Design review of a nanobody against a Streptomyces helix-turn-helix transcriptional regulator

The nanobody covered a mostly helical surface of its target, a Streptomyces helix-turn-helix transcriptional regulator. This surface combined an alanine-rich patch, a neighbouring phenylalanine and tryptophan, and several charged side chains.

Target sequence: MIRSGGRGALSAPQAYALGHRLREVREEQGLTRGQAADAAALFPTWISQIEGGEIHDLETVRAYARALGARVTGPRVMGARTARVRRP

Starting nanobody: QVQLVESGGGLVQAGASLRLSCAASGSVSDDSVHIYGWYRQAPGKQRELVAAIIVKSGSANYADSVKGRFTISRDRAKNMVYLQMNSLKPEDTAVYYCNFASYGPGFIRRSWGQGTQVTVSS

Predicted starting complex, target first:
């Protein structure tokens, strides 16, 4: 069993649901995918793949969620919708 | 705080291979998502992310311009990060930087190395 804190791999429905929800979070913050990529220092294509449900690695999806100021718990996105990505 | 030191750069001919190394030291919190990345900055261009690897899962991704030629990898025991660069082209000429990013609740922290020069002659 691949257990990254019990969050190793996502099923296809989970990846789709998380990706769709993360797209909504990004759009609620008024960010394009390019702007989110710059702010998060992630590949723009990686963000597109996450939002489209193509990424099944939970840790990758969590990195994006954290960059948007959200948390991922299982298949759900939790946390503040208005959080800002900070670059220390 | 994580400290990073790159090595392995140099002058090579087009078509050659190089392996860059990044020695990481220091401590990190377990409750963030951690990513090592290789960035490069060519003369007159913006710094760009070329490869990244998720520490916990080992998932990796690449810029389109280097897919199939570059591979990022880790040696967890030695706390080393590598960038294997094959089929090098003159456009790969740049200073290459190792980066460690921690994605915490509402923030990203980054540590950067000093960079290593890669020059690919035609």
């Amino acid at each position: 069993m691949i257990r990254s804190g019990g969050r190793g791999a996502l099923s296809a429905p989970q990846a789709y649901a998380l990706g769709h929800r993360l797209r909504e979070v990004r759009e609620e913050q008024g960010l394009t995918r390019g702007q989110a990529a710059d702010a998060a220092a992630l590949f723009p294509t990686w963000i597109s793949q996450i939002e489209g449900g193509e990424i099944h690695d939970l840790e990758t999806v969590r990195a994006y969620a954290r960059a948007l100021g959200a948390r991922v718990t299982g298949p759900r996105v939790m946390g503040a919708r208005t959080a800002r990505v900070r670059r220390p | 705080q994580v400290q990073l030191v790159e090595s392995g750069g140099g002058l090579v001919q087009a078509g050659a291979s190089l392996r860059l190394s990044c020695a990481a030291s220091g401590s990190v919190s377990d409750d963030s998502v951690h990513i090592y990345g290789w960035y490069r900055q060519a003369p007159g261009k913006q710094r760009e992310l070329v490869a990244a690897i998720i520490v916990k899962s080992g998932s990796a991704n690449y810029a389109d311009s280097v897919k199939g030629r570059f591979t990022i990898s880790r040696d967890r025991a030695k706390n080393m990060v590598y960038l294997q660069m094959n089929s090098l082209k003159p456009e790969d000429t740049a200073v290459y930087y190792c980066n460690f990013a921690s994605y915490g609740p509402g923030f990203i922290r980054r540590s950067w190395g000093q960079g290593t020069q890669v020059t690919v002659s035609s």

Initially, the nanobody's CDR2 loop lay against target F43, W46, D57, E59 and T60. CDR1 met target R62, A63 and R66, while CDR3 covered target A40, A63, R66 and A67. Numbering is sequential along each chain rather than by an antibody scheme, and "position" always refers to the nanobody. All structures and binding effects were computed and would need confirming by experiment.

Mutating A to S at position 52, I to S at 54, Y to M at 103 and R to T at 109 was expected to weaken binding greatly. No reliable pose emerged. The old residues at positions 52 and 54 had touched target W46, and the tyrosine had covered the alanine patch, so lost packing was a plausible cause.

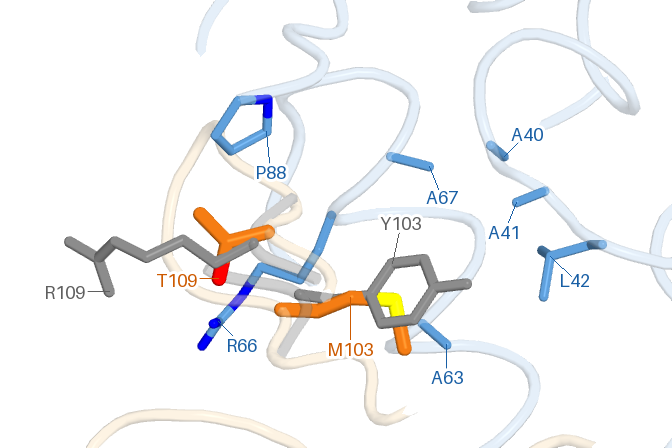
Y to M at position 103 and R to T at 109, overlaid on the earlier pose near target A40 and R66, with old side chains gray, new ones orange and target residues blue. Here and below, any dashes link polar atoms that lie close in one sampled model; the discussion ignores those that don't recur across predictions.

Changing A to F at position 52, P to Y at 105 and G to T at 106 made predicted binding much weaker. The mutant could not be placed confidently. Phenylalanine may have crowded target W46, where alanine had fitted.

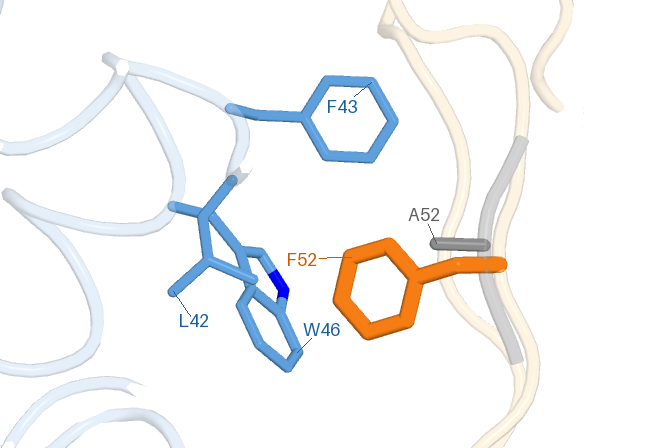
A to F at position 52, with target L42, F43 and W46.

Together, G to S at position 104, P to L at 105 and F to R at 107 strengthened modelled binding. Proline had only grazed target R66, whereas the longer leucine reached target G69 and A70. Nanobody G106 gained a backbone hydrogen bond to target R66, which the new serine and arginine merely brushed. A better-seated loop probably helped, and all three mutations were kept.

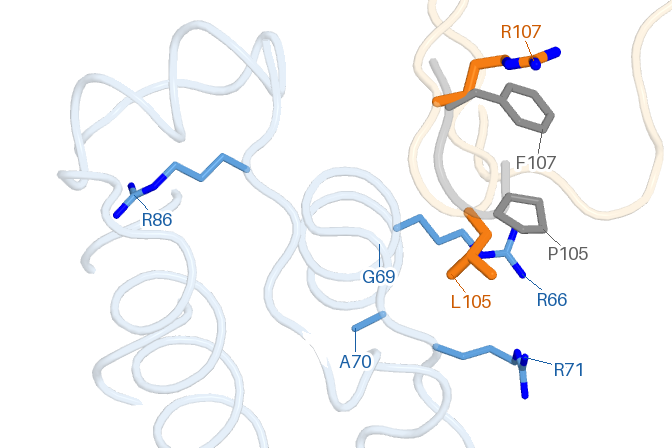
P to L at position 105 and F to R at 107, with target R66, G69 and A70.

Y to N at position 103, S to A at 104 and L to P at 105 were evaluated together, and the computed call was favorable. Asparagine gave up tyrosine's packing but hydrogen-bonded to the backbone of target A40 and A63. Proline rested on target R66 and G69, and nanobody R110 bonded to target A39. These gains apparently outweighed losses that included the bond from position 106. This became the best design so far.

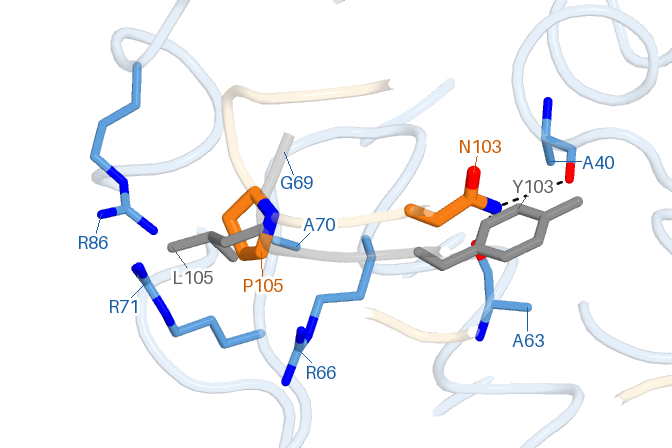
Y to N at position 103 and L to P at 105, with target A40, A63 and G69.

The mutant with A to F at position 60, N to I at 61 and N to K at 103 honestly looked like a long step backward in prediction. It had no dependable pose. The asparagines had met target F43 and W46 and the alanine patch, respectively, and that patch may have suited a long, charged lysine poorly.

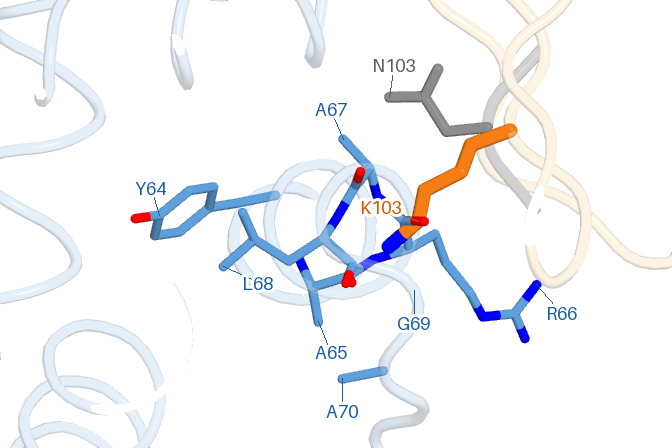
N to K at position 103, overlaid on the earlier pose near target R66 and A67.

The predicted consequence of S to D at position 29, S to A at 59 and A to S at 104 was greatly weakened binding. Position 59 lost the hydroxyl that had bonded to target D57, and nanobody P105 left target G69. Position 29 made no steady contact either way, and no single cause was isolated.

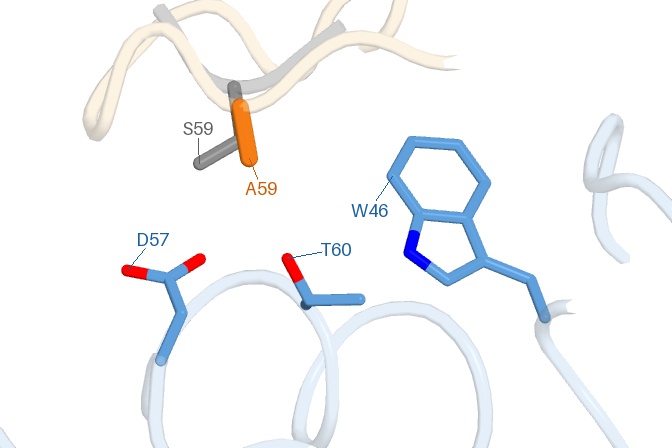
S to A at position 59, with target W46, D57 and T60.

Mutating I to V at position 54, N to I at 103, P to L at 105 and I to T at 108 was expected to improve binding. Isoleucine at position 103 nestled against target A40, A63, R66 and A67, a plausible hydrophobic match. Leucine spanned target G69, A70 and R71, and threonine hydrogen-bonded to the backbone of target A39. Nanobody I35 gained target A41 and L42, although valine no longer reached target W46 and nanobody S59 traded its bond to target D57 for packing. All four mutations were carried forward.

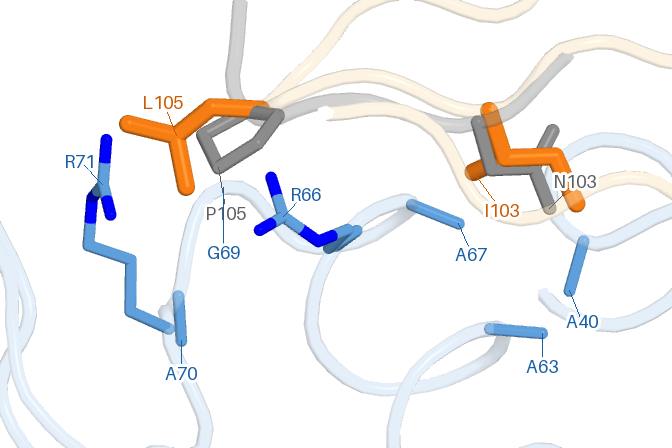
N to I at position 103 and P to L at 105, with target A40, A67 and R71.

Changing K to P at position 56, S to A at 57 and I to T at 103 made computed binding much weaker, with no trustworthy pose. Alanine could not supply serine's hydrogen bond to target D57, and polar threonine probably covered the alanine patch less well.

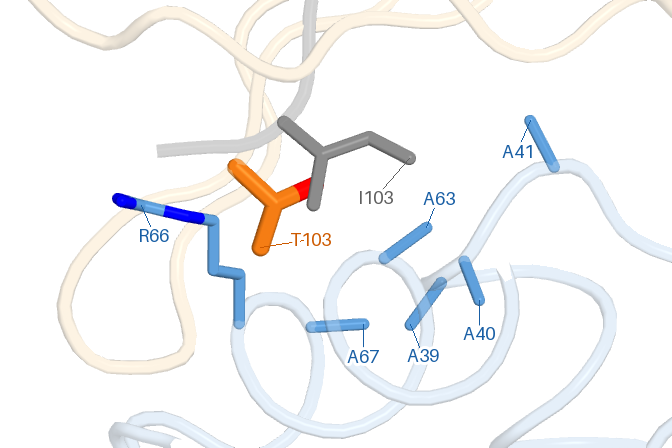
I to T at position 103, with target A40, A63 and A67.

Together, D to Y at position 31, A to L at 60 and R to K at 110 sharply weakened predicted binding. In the best design so far, the arginine formed a salt bridge with target D38 and leaned on target A41. Lysine kept the bridge but lost the packing, suggesting that charge alone was insufficient. Contacts at positions 31 and 60 were unchanged, while positions 35, 54 and 57 lost some packing.

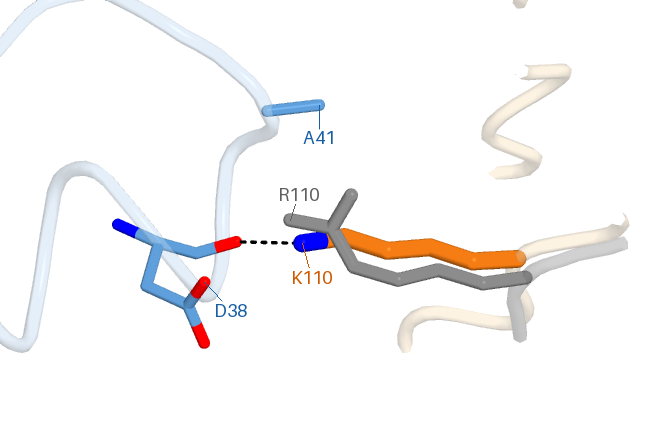
R to K at position 110, with target D38 and A41.

S to T at position 57, G to S at 58 and R to S at 110 were assessed, and the prediction was strongly unfavorable. Threonine preserved the bond to target D57, and position 58 stayed off the interface. Serine at position 110 lost both target D38 and A41, which seemed the likeliest cause.

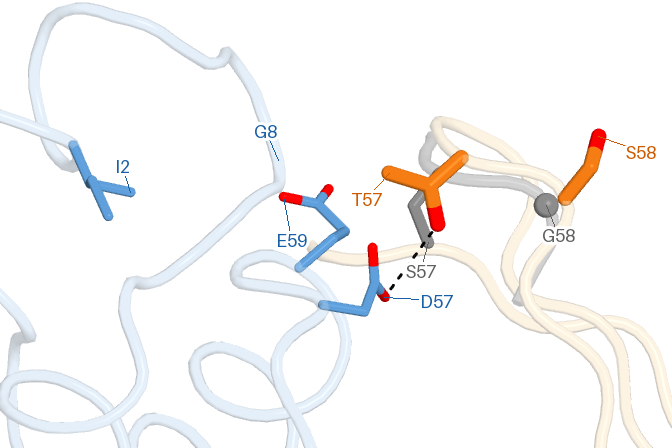
S to T at position 57 and G to S at 58, with target D57 and E59.

The mutant with N to L at position 61, A to I at 101, L to F at 105 and G to K at 106 looked like a major setback in modelling. Its placement was uncertain. Glycine had bonded to the backbone of target R66, and bulkier residues may have distorted that loop.

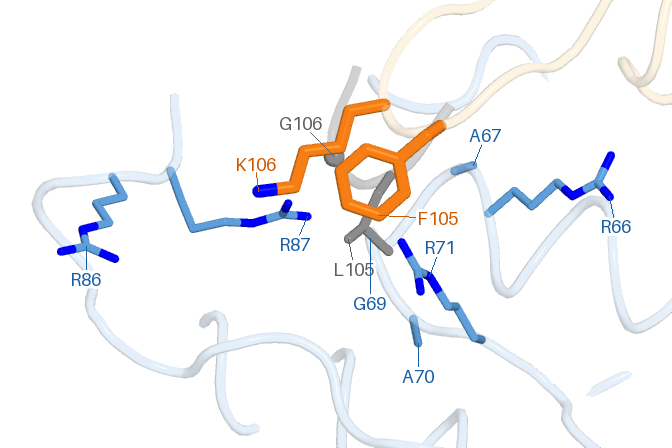
G to K at position 106 and L to F at 105, with target R66, G69 and R71.

The computed consequence of V to P at position 28, K to A at 56 and A to S at 104 was roughly preserved binding. Alanine still touched target E59 and added a backbone hydrogen bond to target R7, so the lysine's charge seemed dispensable. The other two positions remained peripheral. The mutant was not adopted.

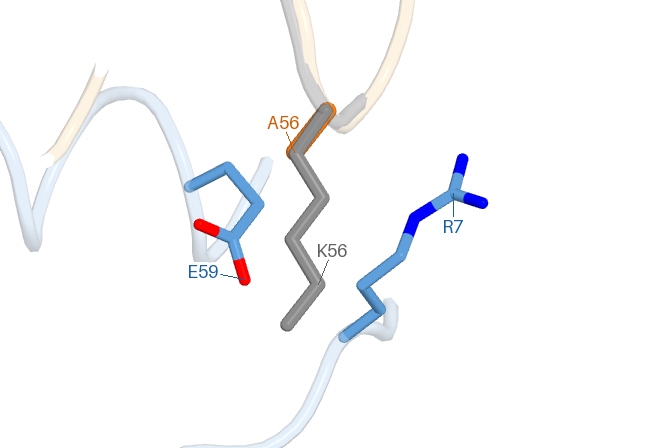
K to A at position 56, with target R7 and E59.

Mutating V to I at position 33, I to V at 35 and N to R at 61 was expected to weaken binding severely. Isoleucine added target R66 and arginine still met target F43 and W46, but the shorter valine lost target L42. The pose shifted, perhaps to accommodate the larger side chains, and nanobody V54 left target T60.

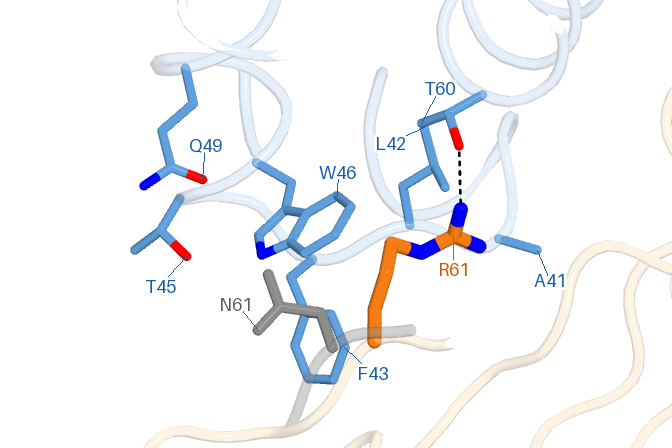
N to R at position 61, with target F43 and W46.

Changing I to V at position 35, L to G at 105, T to I at 108 and R to S at 110 made predicted binding far weaker. No convincing pose formed, possibly because side chains holding both the target's D38 to L42 stretch and its G69 to R71 stretch were replaced at once.

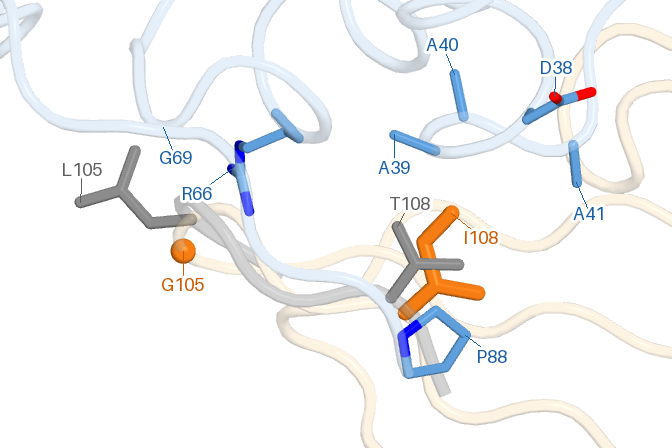
T to I at position 108 and L to G at 105, with target A39 and G69.

Together, D to Q at position 31, S to I at 57 and S to K at 59 greatly weakened modelled binding and left the pose unresolved. Both serines had sat against target D57, where larger side chains may not have fitted, even with a complementary charge.

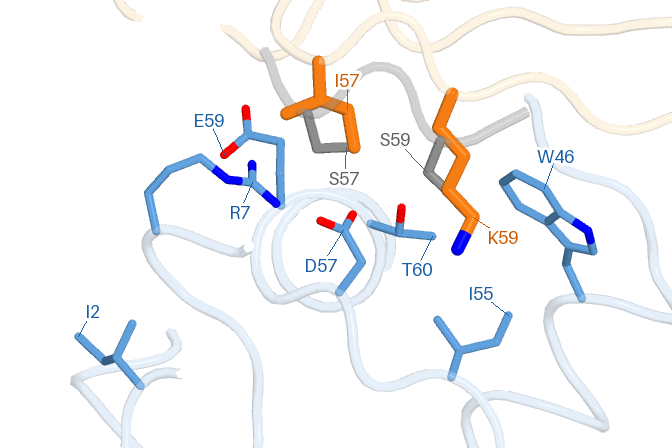
S to I at position 57 and S to K at 59, with target D57 and E59.

V to T at position 33, S to V at 57, N to S at 61 and R to P at 110 were evaluated, and the computed call was strongly unfavorable. There was no reliable structure to inspect, but valine and proline lacked the groups that had bonded to target D57 and D38.

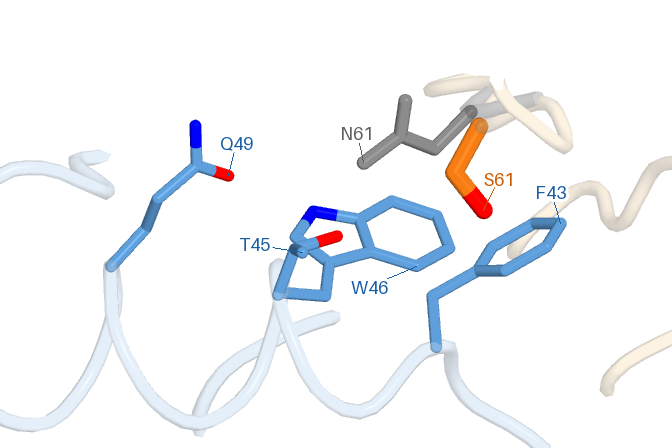
N to S at position 61, overlaid on the earlier pose near target F43 and W46.

The mutant with S to L at position 59, I to A at 103 and R to I at 107 frankly looked much worse in prediction. Leucine added packing against target W46 and T60, and position 107 stayed marginal. Alanine retained only target A63, probably leaving too much of the patch uncovered.

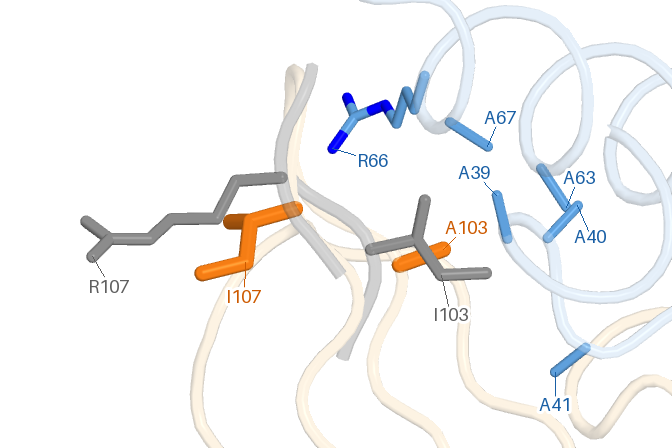
I to A at position 103 and R to I at 107, with target A40, A63 and R66.

The expected consequence of S to K at position 57, S to W at 59, T to D at 108 and R to S at 110 was much weaker binding. No pose was dependable. Crowding at target D57 and loss of the salt bridge to target D38 were both possible reasons.

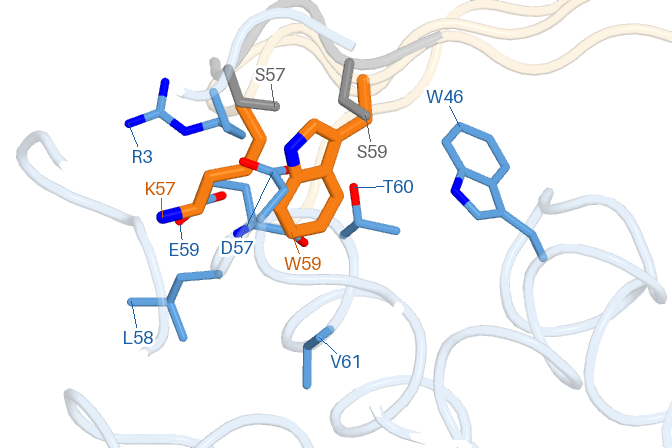
S to W at position 59 and S to K at 57, overlaid on the earlier pose near target W46 and D57.

Mutating I to M at position 35, S to E at 59 and I to V at 103 was expected to weaken binding greatly. Methionine and valine kept their predecessors' partners. Glutamate, however, put negative charge beside target D57, a likely repulsion, and nanobody R110 lost its salt bridge to target D38.

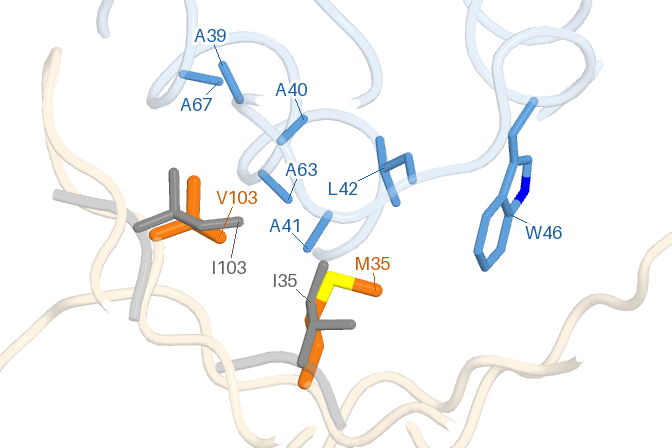
I to V at position 103 and I to M at 35, with target A40, L42 and A63.

The best design overall was the seventh mutant, with a confidently modelled interface and far better predicted binding than the start. Its accumulated mutations gave the nanobody V54, I103, A104, L105, R107 and T108.

Final nanobody: QVQLVESGGGLVQAGASLRLSCAASGSVSDDSVHIYGWYRQAPGKQRELVAAIVVKSGSANYADSVKGRFTISRDRAKNMVYLQMNSLKPEDTAVYYCNFASIALGRTRRSWGQGTQVTVSS

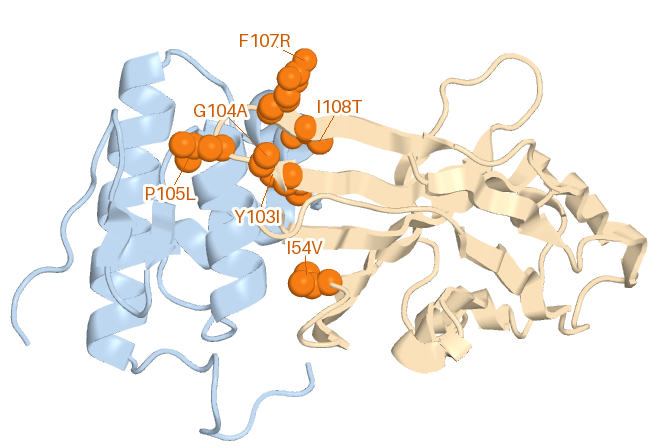
The final complex, with the target pale blue, the nanobody pale orange and side chains that differ from the start as orange spheres.

Because mutations always came in groups, preferences at single positions remained inferences. The predictions favored aliphatic packing: isoleucine at position 103 on the alanine patch, leucine at 105 along target G69 to R71, and isoleucine at 35 on target A41 and L42. A backbone-bonding asparagine at position 103 with proline at 105 was also workable. Around this core they favored threonine at position 108 and glycine at 106 for bonds to the target backbone, arginine at 110 for target D38 and A41, asparagine at 61 against target F43 and W46, and small serines at 57 and 59 beside target D57. They disfavored mutants that put bulk or negative charge near that aspartate, shortened the isoleucines at positions 35 or 103, or replaced the arginine at 110.